The target is a helix-turn-helix protein from Hyphomicrobiales, possibly a single domain of it.

Target sequence: MTTAAQLAQWRDKAGVTPVQMAAAMGISPAIYADLEAGTLPIEPIHGVAAKWALLRIAVETHDGEIAAMDTELLQLVLAASRLIGRLGDTCG

Starting design, a 78-residue minibinder: SEEIKELIEAIKEIVERIEEEDPSEEAEVFAEIMYSFLEEIEKQMDDPSKEHVILPLLRSMLEEARKYYYKVEERKRS

Computed backbone of the complex, before any changes:
């Protein structure tokens, strides 16, 4: 379950601004600010959008540790990477 | 909404084209990721109150799929 505190932690560790996180999630900065502040309820779909944003940021910055902040996303990326043999690189 | 269904179908079509034209393991990873996110969205698409999040998310996913497809086409040229 994604919470406002979780969103803030993910954004802080990803090293992006609220505007950048909102853009990566595909939502307006105003909506994102309300989610992170806790004034708009966070629903499961917001969690999906946040995981998508983390993946996009990880790819754009070539930093797989950003994707590692969510266990489910990390397992998907690791499973796919092992199938590649050991080119291993997710920088695309 | 019908726009949600259209976006999902458009994403699936592009991902299928990518898999047909690029047999690489990188393309398989991309497809697995895209299908995983589509599955999660499809679980929530019945709730019209969520459209304001689902639509931009699907549009972002479509953009990424198109960008990947252009990279596949570019590789064929060299």
């Amino acid at each position: 379950m994604t919470t406002a505190a979780q969103l803030a932690q993910w954004r802080d560790k990803a090293g992006v601004t609220p505007v950048q996180m909102a853009a990566a999630m595909g939502i307006s900065p105003a909506i994102y600010a309300d989610l992170e502040a806790g004034t708009l309820p966070i629903e499961p779909i917001h969690g999906v959008a946040a995981k998508w944003a983390l993946l996009r940021i990880a790819v754009e910055t070539h930093d797989g540790e950003i994707a590692a902040m969510d266990t489910e996303l990390l397992q998907l990326v690791l499973a796919a990477s092992r199938l590649i043999g050991r080119l291993g690189d997710t920088c695309g | 909404s019908e726009e949600i269904k259209e976006l999902i179908e458009a994403i699936k079509e592009i991902v299928e084209r990518i898999e047909e034209e690029d047999p690489s393991e990188e393309a398989e990873v991309f497809a697995e990721i895209m299908y995983s996110f589509l599955e999660e969205i499809e679980k929530q698409m019945d709730d019209p109150s969520k459209e304001h999040v689902i639509l931009p998310l699907l549009r972002s996913m479509l953009e990424e799929a198109r960008k990947y497809y252009y990279k596949v086409e570019e590789r064929k040229r060299s």

The site is a largely nonpolar, helical surface around the target's Ile45, Val48 and Trp52, bordered by charged residues such as Glu43 and Arg56. The binder meets it with its second and third helices. All structures and outcomes here come from computation, with nothing measured by experiment. Every replacement is in the binder, and each variant is built on and compared with the best design so far.

## Positions 29 and 60

Q: True or false: phenylalanine in place of Val29, with tyrosine in place of Ser60, weakens predicted binding.

A: True, and greatly: no reliable complex is modelled. Val29 rests against the target's Ala80 and Ile84, while Ser60 hydrogen-bonds to the target's Trp52 and Arg56. Either new ring may be too bulky. The starting design stays.

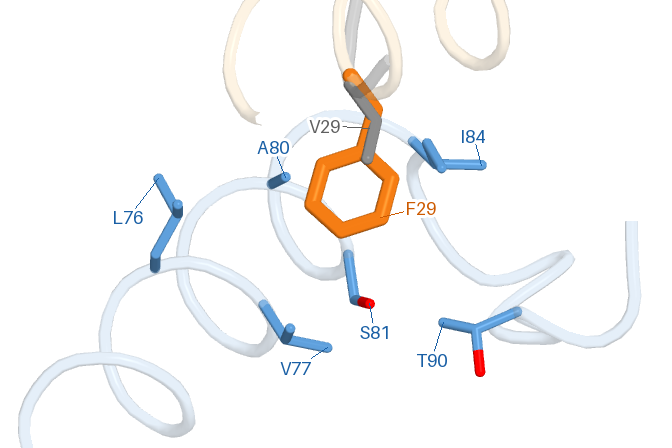
Phenylalanine in place of Val29, overlaid on the earlier pose near target Ala80 and Ile84, with the old side chain gray, the new orange and target residues blue. Throughout, dashed lines are the polar contacts of just the one model drawn; some don't hold up in repeat predictions, and the text doesn't count them.

## Positions 34 and 44

Q: With isoleucine in place of Met34 and tyrosine in place of Gln44, is the binder predicted to hold on as well as before?

A: Yes, about as well. Ile34 takes over methionine's contact with the target's Trp52. Tyr44 still lies against the target's Pro44 and Ile45 but lacks glutamine's hydrogen bond to the Ile45 backbone, perhaps an even trade for its broader surface. Neither replacement is kept.

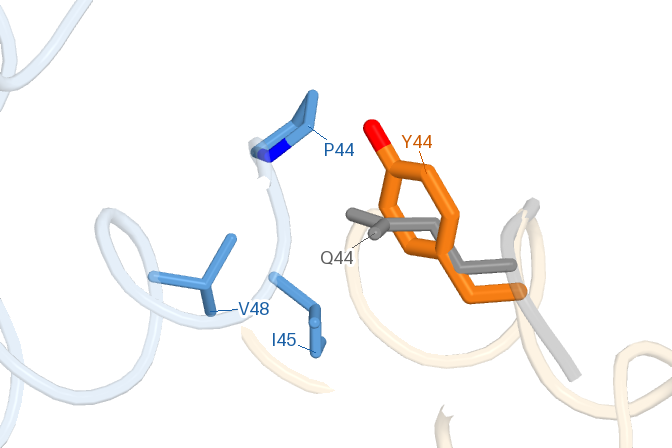
Tyrosine in place of Gln44, by target Pro44, Ile45 and Val48.

## Positions 37 and 60

Q: How do methionine in place of Phe37 and leucine in place of Ser60 affect the computed favourability of binding?

A: It falls sharply, leaving no trustworthy pose. Phe37 nestles among the target's Val48, Lys51, Trp52 and Leu73, a space flexible methionine may fill poorly. Leucine also cannot make serine's hydrogen bonds. Both are discarded.

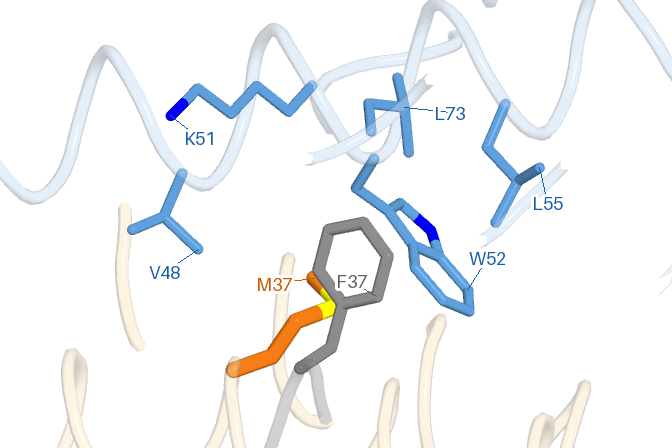
Methionine in place of Phe37, among target Val48, Lys51, Trp52 and Leu73.

## Positions 6 and 52

Q: Does arginine in place of Glu6, with tyrosine in place of His52, improve predicted binding, or is it a liability?

A: It improves it. The binder's His52 only grazes the target's Ile31, whereas tyrosine settles against Ile27 and Ile31 and hydrogen-bonds to His46. A ring with a polar tip plausibly suits this mixed patch. Position 6, on the first helix, has no lasting target contact either way. Both replacements enter the best design so far.

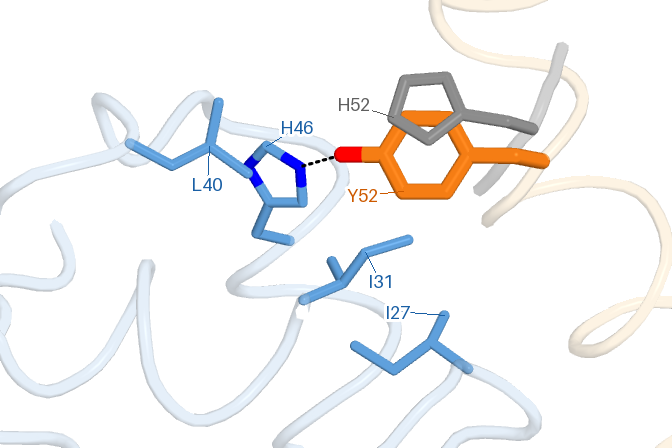
Tyrosine in place of His52, by target Ile27, Ile31 and His46.

## Positions 25 and 52

Q: True or false: phenylalanine in place of Glu25, with histidine in place of Tyr52, weakens predicted binding.

A: True. Phe25 makes firmer contact than glutamate with the target's Ile84, but histidine gives up the packing and hydrogen bond that tyrosine supplies. This supports a role for Tyr52, although Phe25 could share the blame. The variant is dropped.

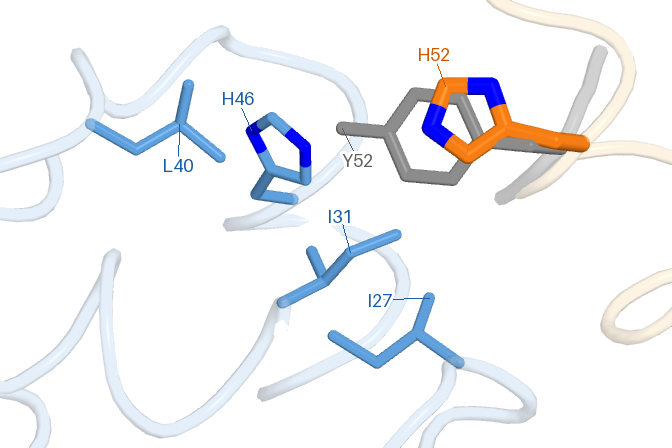
Histidine in place of Tyr52, by target Ile27, Ile31 and His46.

## Positions 44 and 60

Q: With asparagine in place of Gln44 and histidine in place of Ser60, is the modelled hold on the target as good as before?

A: No, it is weaker. The shorter Asn44 touches the target's Ile45 but no longer Pro44. His60 leans on the target's Trp52 and Arg56 and keeps the hydrogen bond to Arg56, yet loses the one to Trp52. Either loss could matter, and neither replacement stays.

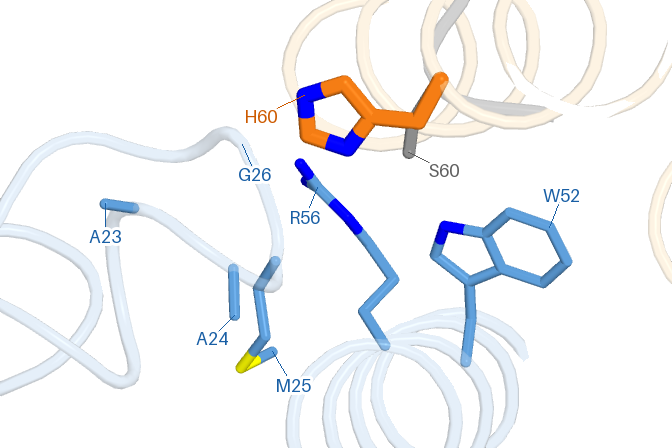
Histidine in place of Ser60, by target Trp52 and Arg56.

## Positions 36 and 56

Q: What do threonine in place of Ser36 and leucine in place of Pro56 do to the computed favourability of binding?

A: It drops steeply, and no convincing complex emerges. Ser36 has no regular target contact, but Pro56 sits against Gly26 in a target loop. A compact proline can approach a glycine closely, so the longer leucine may hold the proteins apart. The pair is rejected.

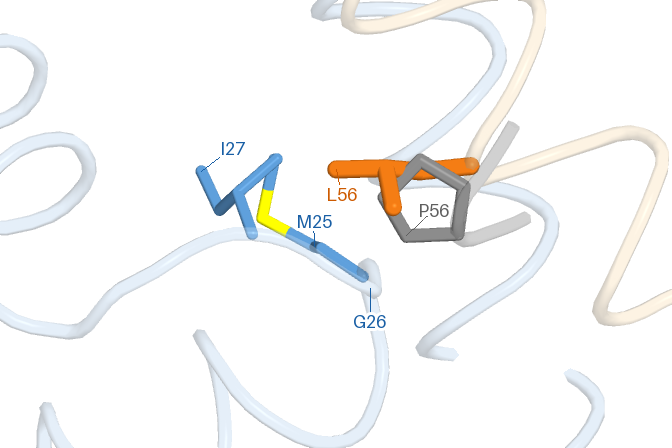
Leucine in place of Pro56, by target Met25, Gly26 and Ile27.

## Positions 28 and 33

Q: Is aspartate in place of Glu28, with valine in place of Ile33, a predicted improvement or a liability?

A: Neither; it is roughly neutral. Position 28 stays clear of the target. Val33 keeps isoleucine's contact with the target's Leu76 but loses Leu55, suggesting that a slightly smaller nonpolar side chain suffices here. The best design so far is unchanged.

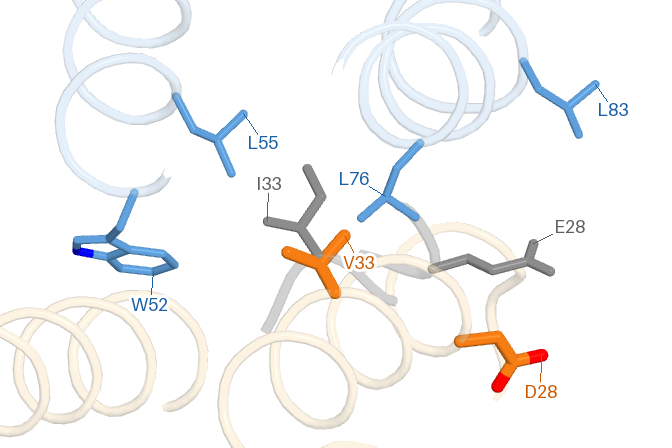
Valine in place of Ile33 and aspartate in place of Glu28, with target Leu55, Leu76 and Leu83.

## Positions 32 and 52

Q: True or false: arginine in place of Glu32, with tryptophan in place of Tyr52, weakens predicted binding.

A: True, by a wide margin. The new tryptophan covers the target's Ile27, Ile31 and His46 but lacks tyrosine's hydrogen bond, and the binder's Val53 loses touch with Ile27. Arg32 just brushes the target's Leu83, where glutamate had no stable contact. These shifts do not fully explain so large a drop. Neither replacement is kept.

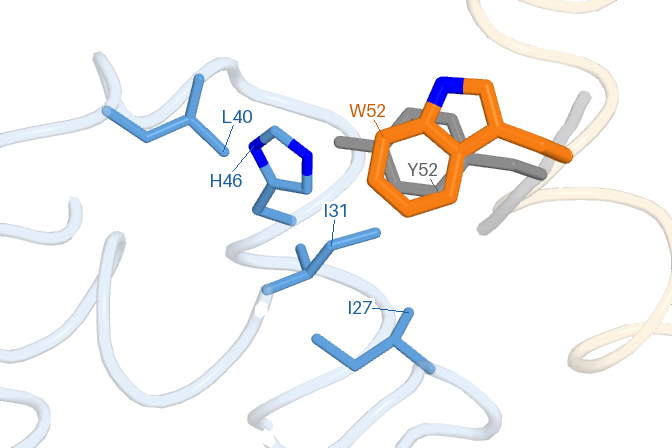
Tryptophan in place of Tyr52, by target Ile27, Ile31 and His46.

## Positions 20 and 44

Q: With arginine in place of Glu20 and tryptophan in place of Gln44, is the binder expected to hold on as well as before?

A: Yes, and even better. Trp44 retains contact with the target's Pro44 and Ile45 and extends to Glu43, while the binder's Lys50 now meets the target's His46. That reach, not seen with tyrosine or asparagine, may explain the gain. Position 20 has no steady target contact, though its charge reversal could contribute. Both replacements are carried forward.

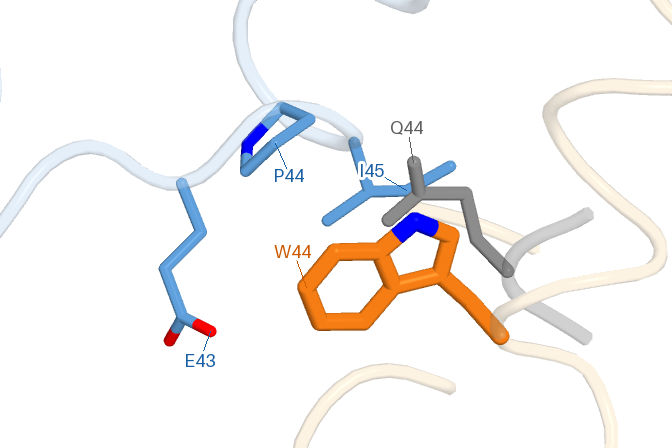
Tryptophan in place of Gln44, by target Glu43, Pro44 and Ile45.

## Positions 37 and 61

Q: How is the computed favourability of binding affected by tyrosine in place of Phe37 and proline in place of Met61?

A: It plunges, and the pose becomes unreliable. Tyrosine would push a hydroxyl into Phe37's mostly nonpolar seat, now formed by the target's Val48, Lys51, Trp52 and Leu76. Proline would remove methionine's cover over Trp52 and may kink the third helix. Both are discarded.

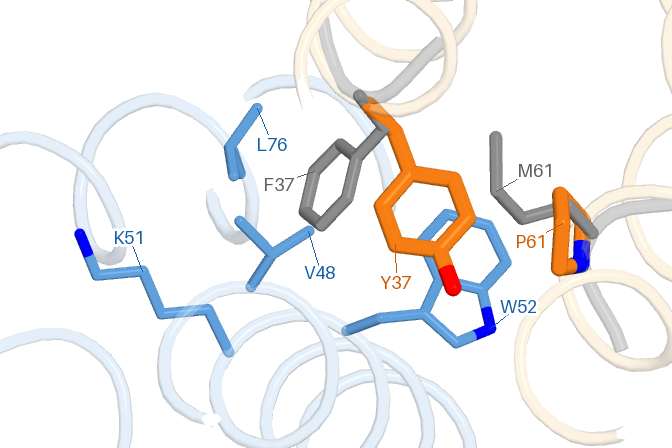
Tyrosine in place of Phe37 and proline in place of Met61, overlaid on the earlier pose near target Val48, Lys51, Trp52 and Leu76.

## Positions 53 and 61

Q: Does alanine in place of Val53, with arginine in place of Met61, help or hinder predicted binding?

A: It hinders it severely, with no dependable pose. Val53 fits among the target's Ile27, Ile45 and His46, where alanine would probably leave a gap. Arginine would trade nonpolar contact with the target's Trp52 for a positive charge near its Arg56. The variant is set aside.

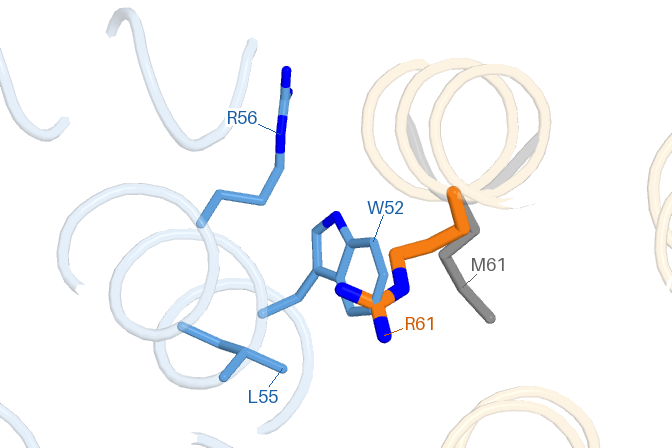
Arginine in place of Met61, overlaid on the earlier pose near target Trp52, Leu55 and Arg56.

## Positions 12 and 40

Q: True or false: arginine in place of Lys12, with glutamine in place of Glu40, weakens predicted binding.

A: False; it barely shifts. Position 12 stays off the interface, and Gln40 rests on the target's Val48 as glutamate does, so charge seems unimportant there. Elsewhere, the binder's Glu26 and Val29 gain contacts while Phe37 loses the target's Leu76. Neither replacement is adopted.

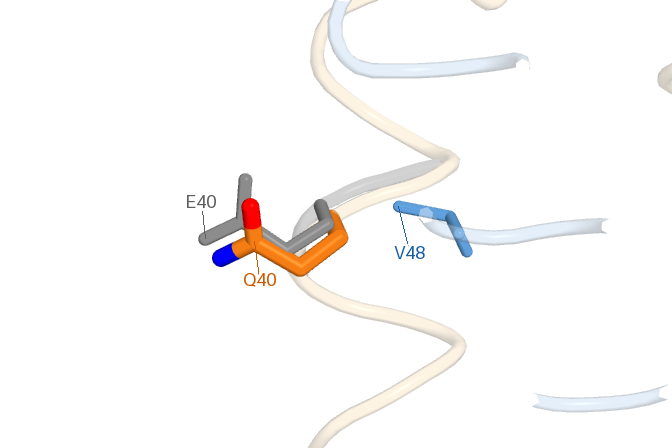
Glutamine in place of Glu40, by target Val48.

## Positions 26 and 40

Q: With serine in place of Glu26 and glutamine in place of Glu40, is the binder predicted to hold on as well as before?

A: Yes, much the same. Gln40 again meets the target's Val48. Ser26 forfeits glutamate's salt bridge with the target's Arg82, but such pairs at an interface's edge often add little, since water competes for both charges. The best design so far stands.

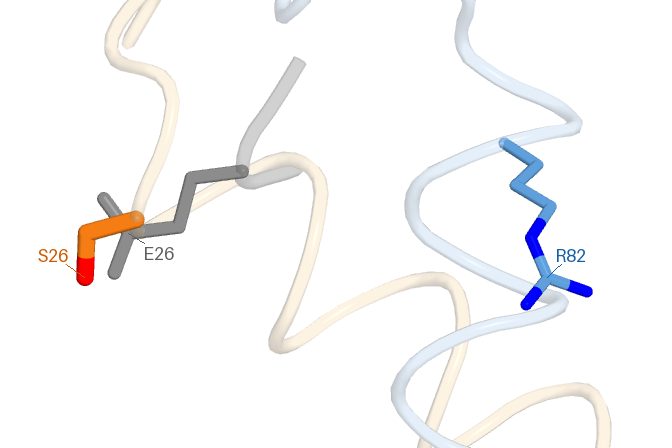
Serine in place of Glu26, by target Arg82.

## Positions 57 and 60

Q: How do threonine in place of Leu57 and lysine in place of Ser60 affect the computed favourability of binding?

A: It goes far down. Thr57 keeps leucine's contact with the target's Trp52 but loses Ala49, and the binder's Val53 parts from His46. Lys60 swaps serine's hydrogen bonds for a positive charge beside the target's Arg56. Looser packing and repulsion probably outweigh a new contact between binder Ile41 and target Val48. The pair is dropped.

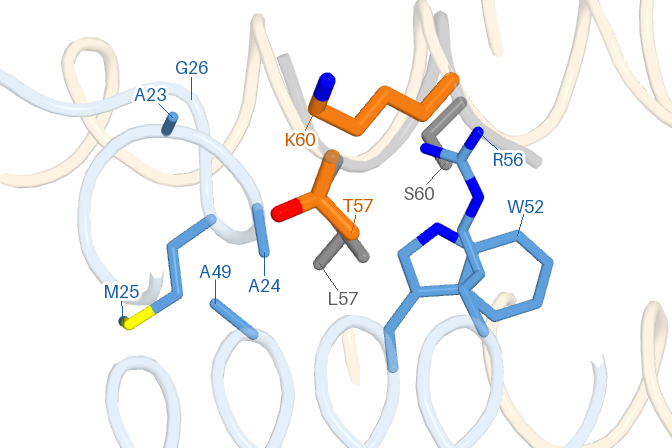
Lysine in place of Ser60 and threonine in place of Leu57, by target Ala49, Trp52 and Arg56.

## Positions 37 and 60

Q: Is leucine in place of Phe37, with tyrosine in place of Ser60, a predicted improvement or a liability?

A: A major liability, yielding no credible complex. Leucine lacks the flat ring that Phe37 sets among the target's Val48, Lys51, Trp52 and Leu76, and tyrosine may crowd the spot where serine bonds to Trp52 and Arg56. Neither is kept.

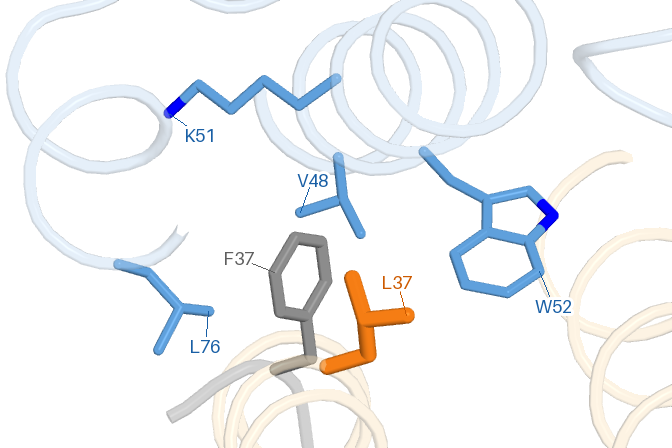
Leucine in place of Phe37, among target Val48, Lys51, Trp52 and Leu76.

## What this target wants

The best design overall carries arginine in place of both Glu6 and Glu20, tryptophan in place of Gln44 and tyrosine in place of His52. Its interface is modelled with confidence, and its predicted binding is far better than the starting design's.

Final sequence: SEEIKRLIEAIKEIVERIEREDPSEEAEVFAEIMYSFLEEIEKWMDDPSKEYVILPLLRSMLEEARKYYYKVEERKRS

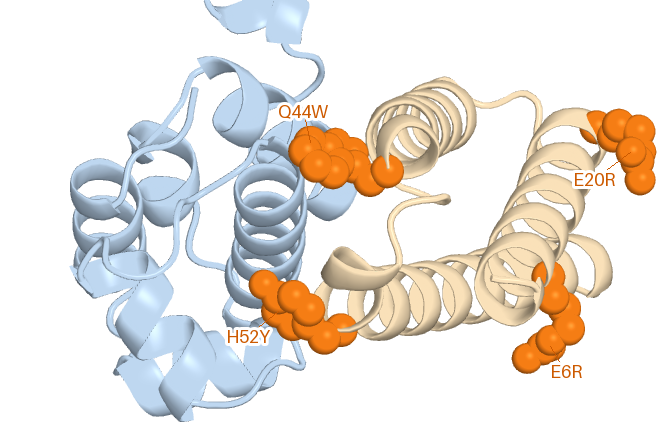
The final complex, with the target pale blue, the binder pale orange and side chains that differ from the start as orange spheres.

The predictions favor surrounding the target's Trp52 with nonpolar binder residues, namely Phe37, Leu57, Met61 and methionine or isoleucine at 34, plus a small hydrogen-bonding Ser60. Nearby, they favor Val53 against the target's Ile45 and a compact Pro56 against its Gly26. The modelled gains accompany aromatic side chains: binder Trp44 over target Glu43, Pro44 and Ile45, and binder Tyr52 against target Ile27 and Ile31, hydrogen-bonded to His46. Binder positions 26, 33 and 40 tolerate the modest changes tried.

The predictions disfavor replacing Phe37, enlarging positions 29, 56 or 60, shrinking 53 or 57, placing proline at 61, or bringing positive charge near the target's Arg56. Because every variant pairs two replacements, these preferences for individual positions remain inferences.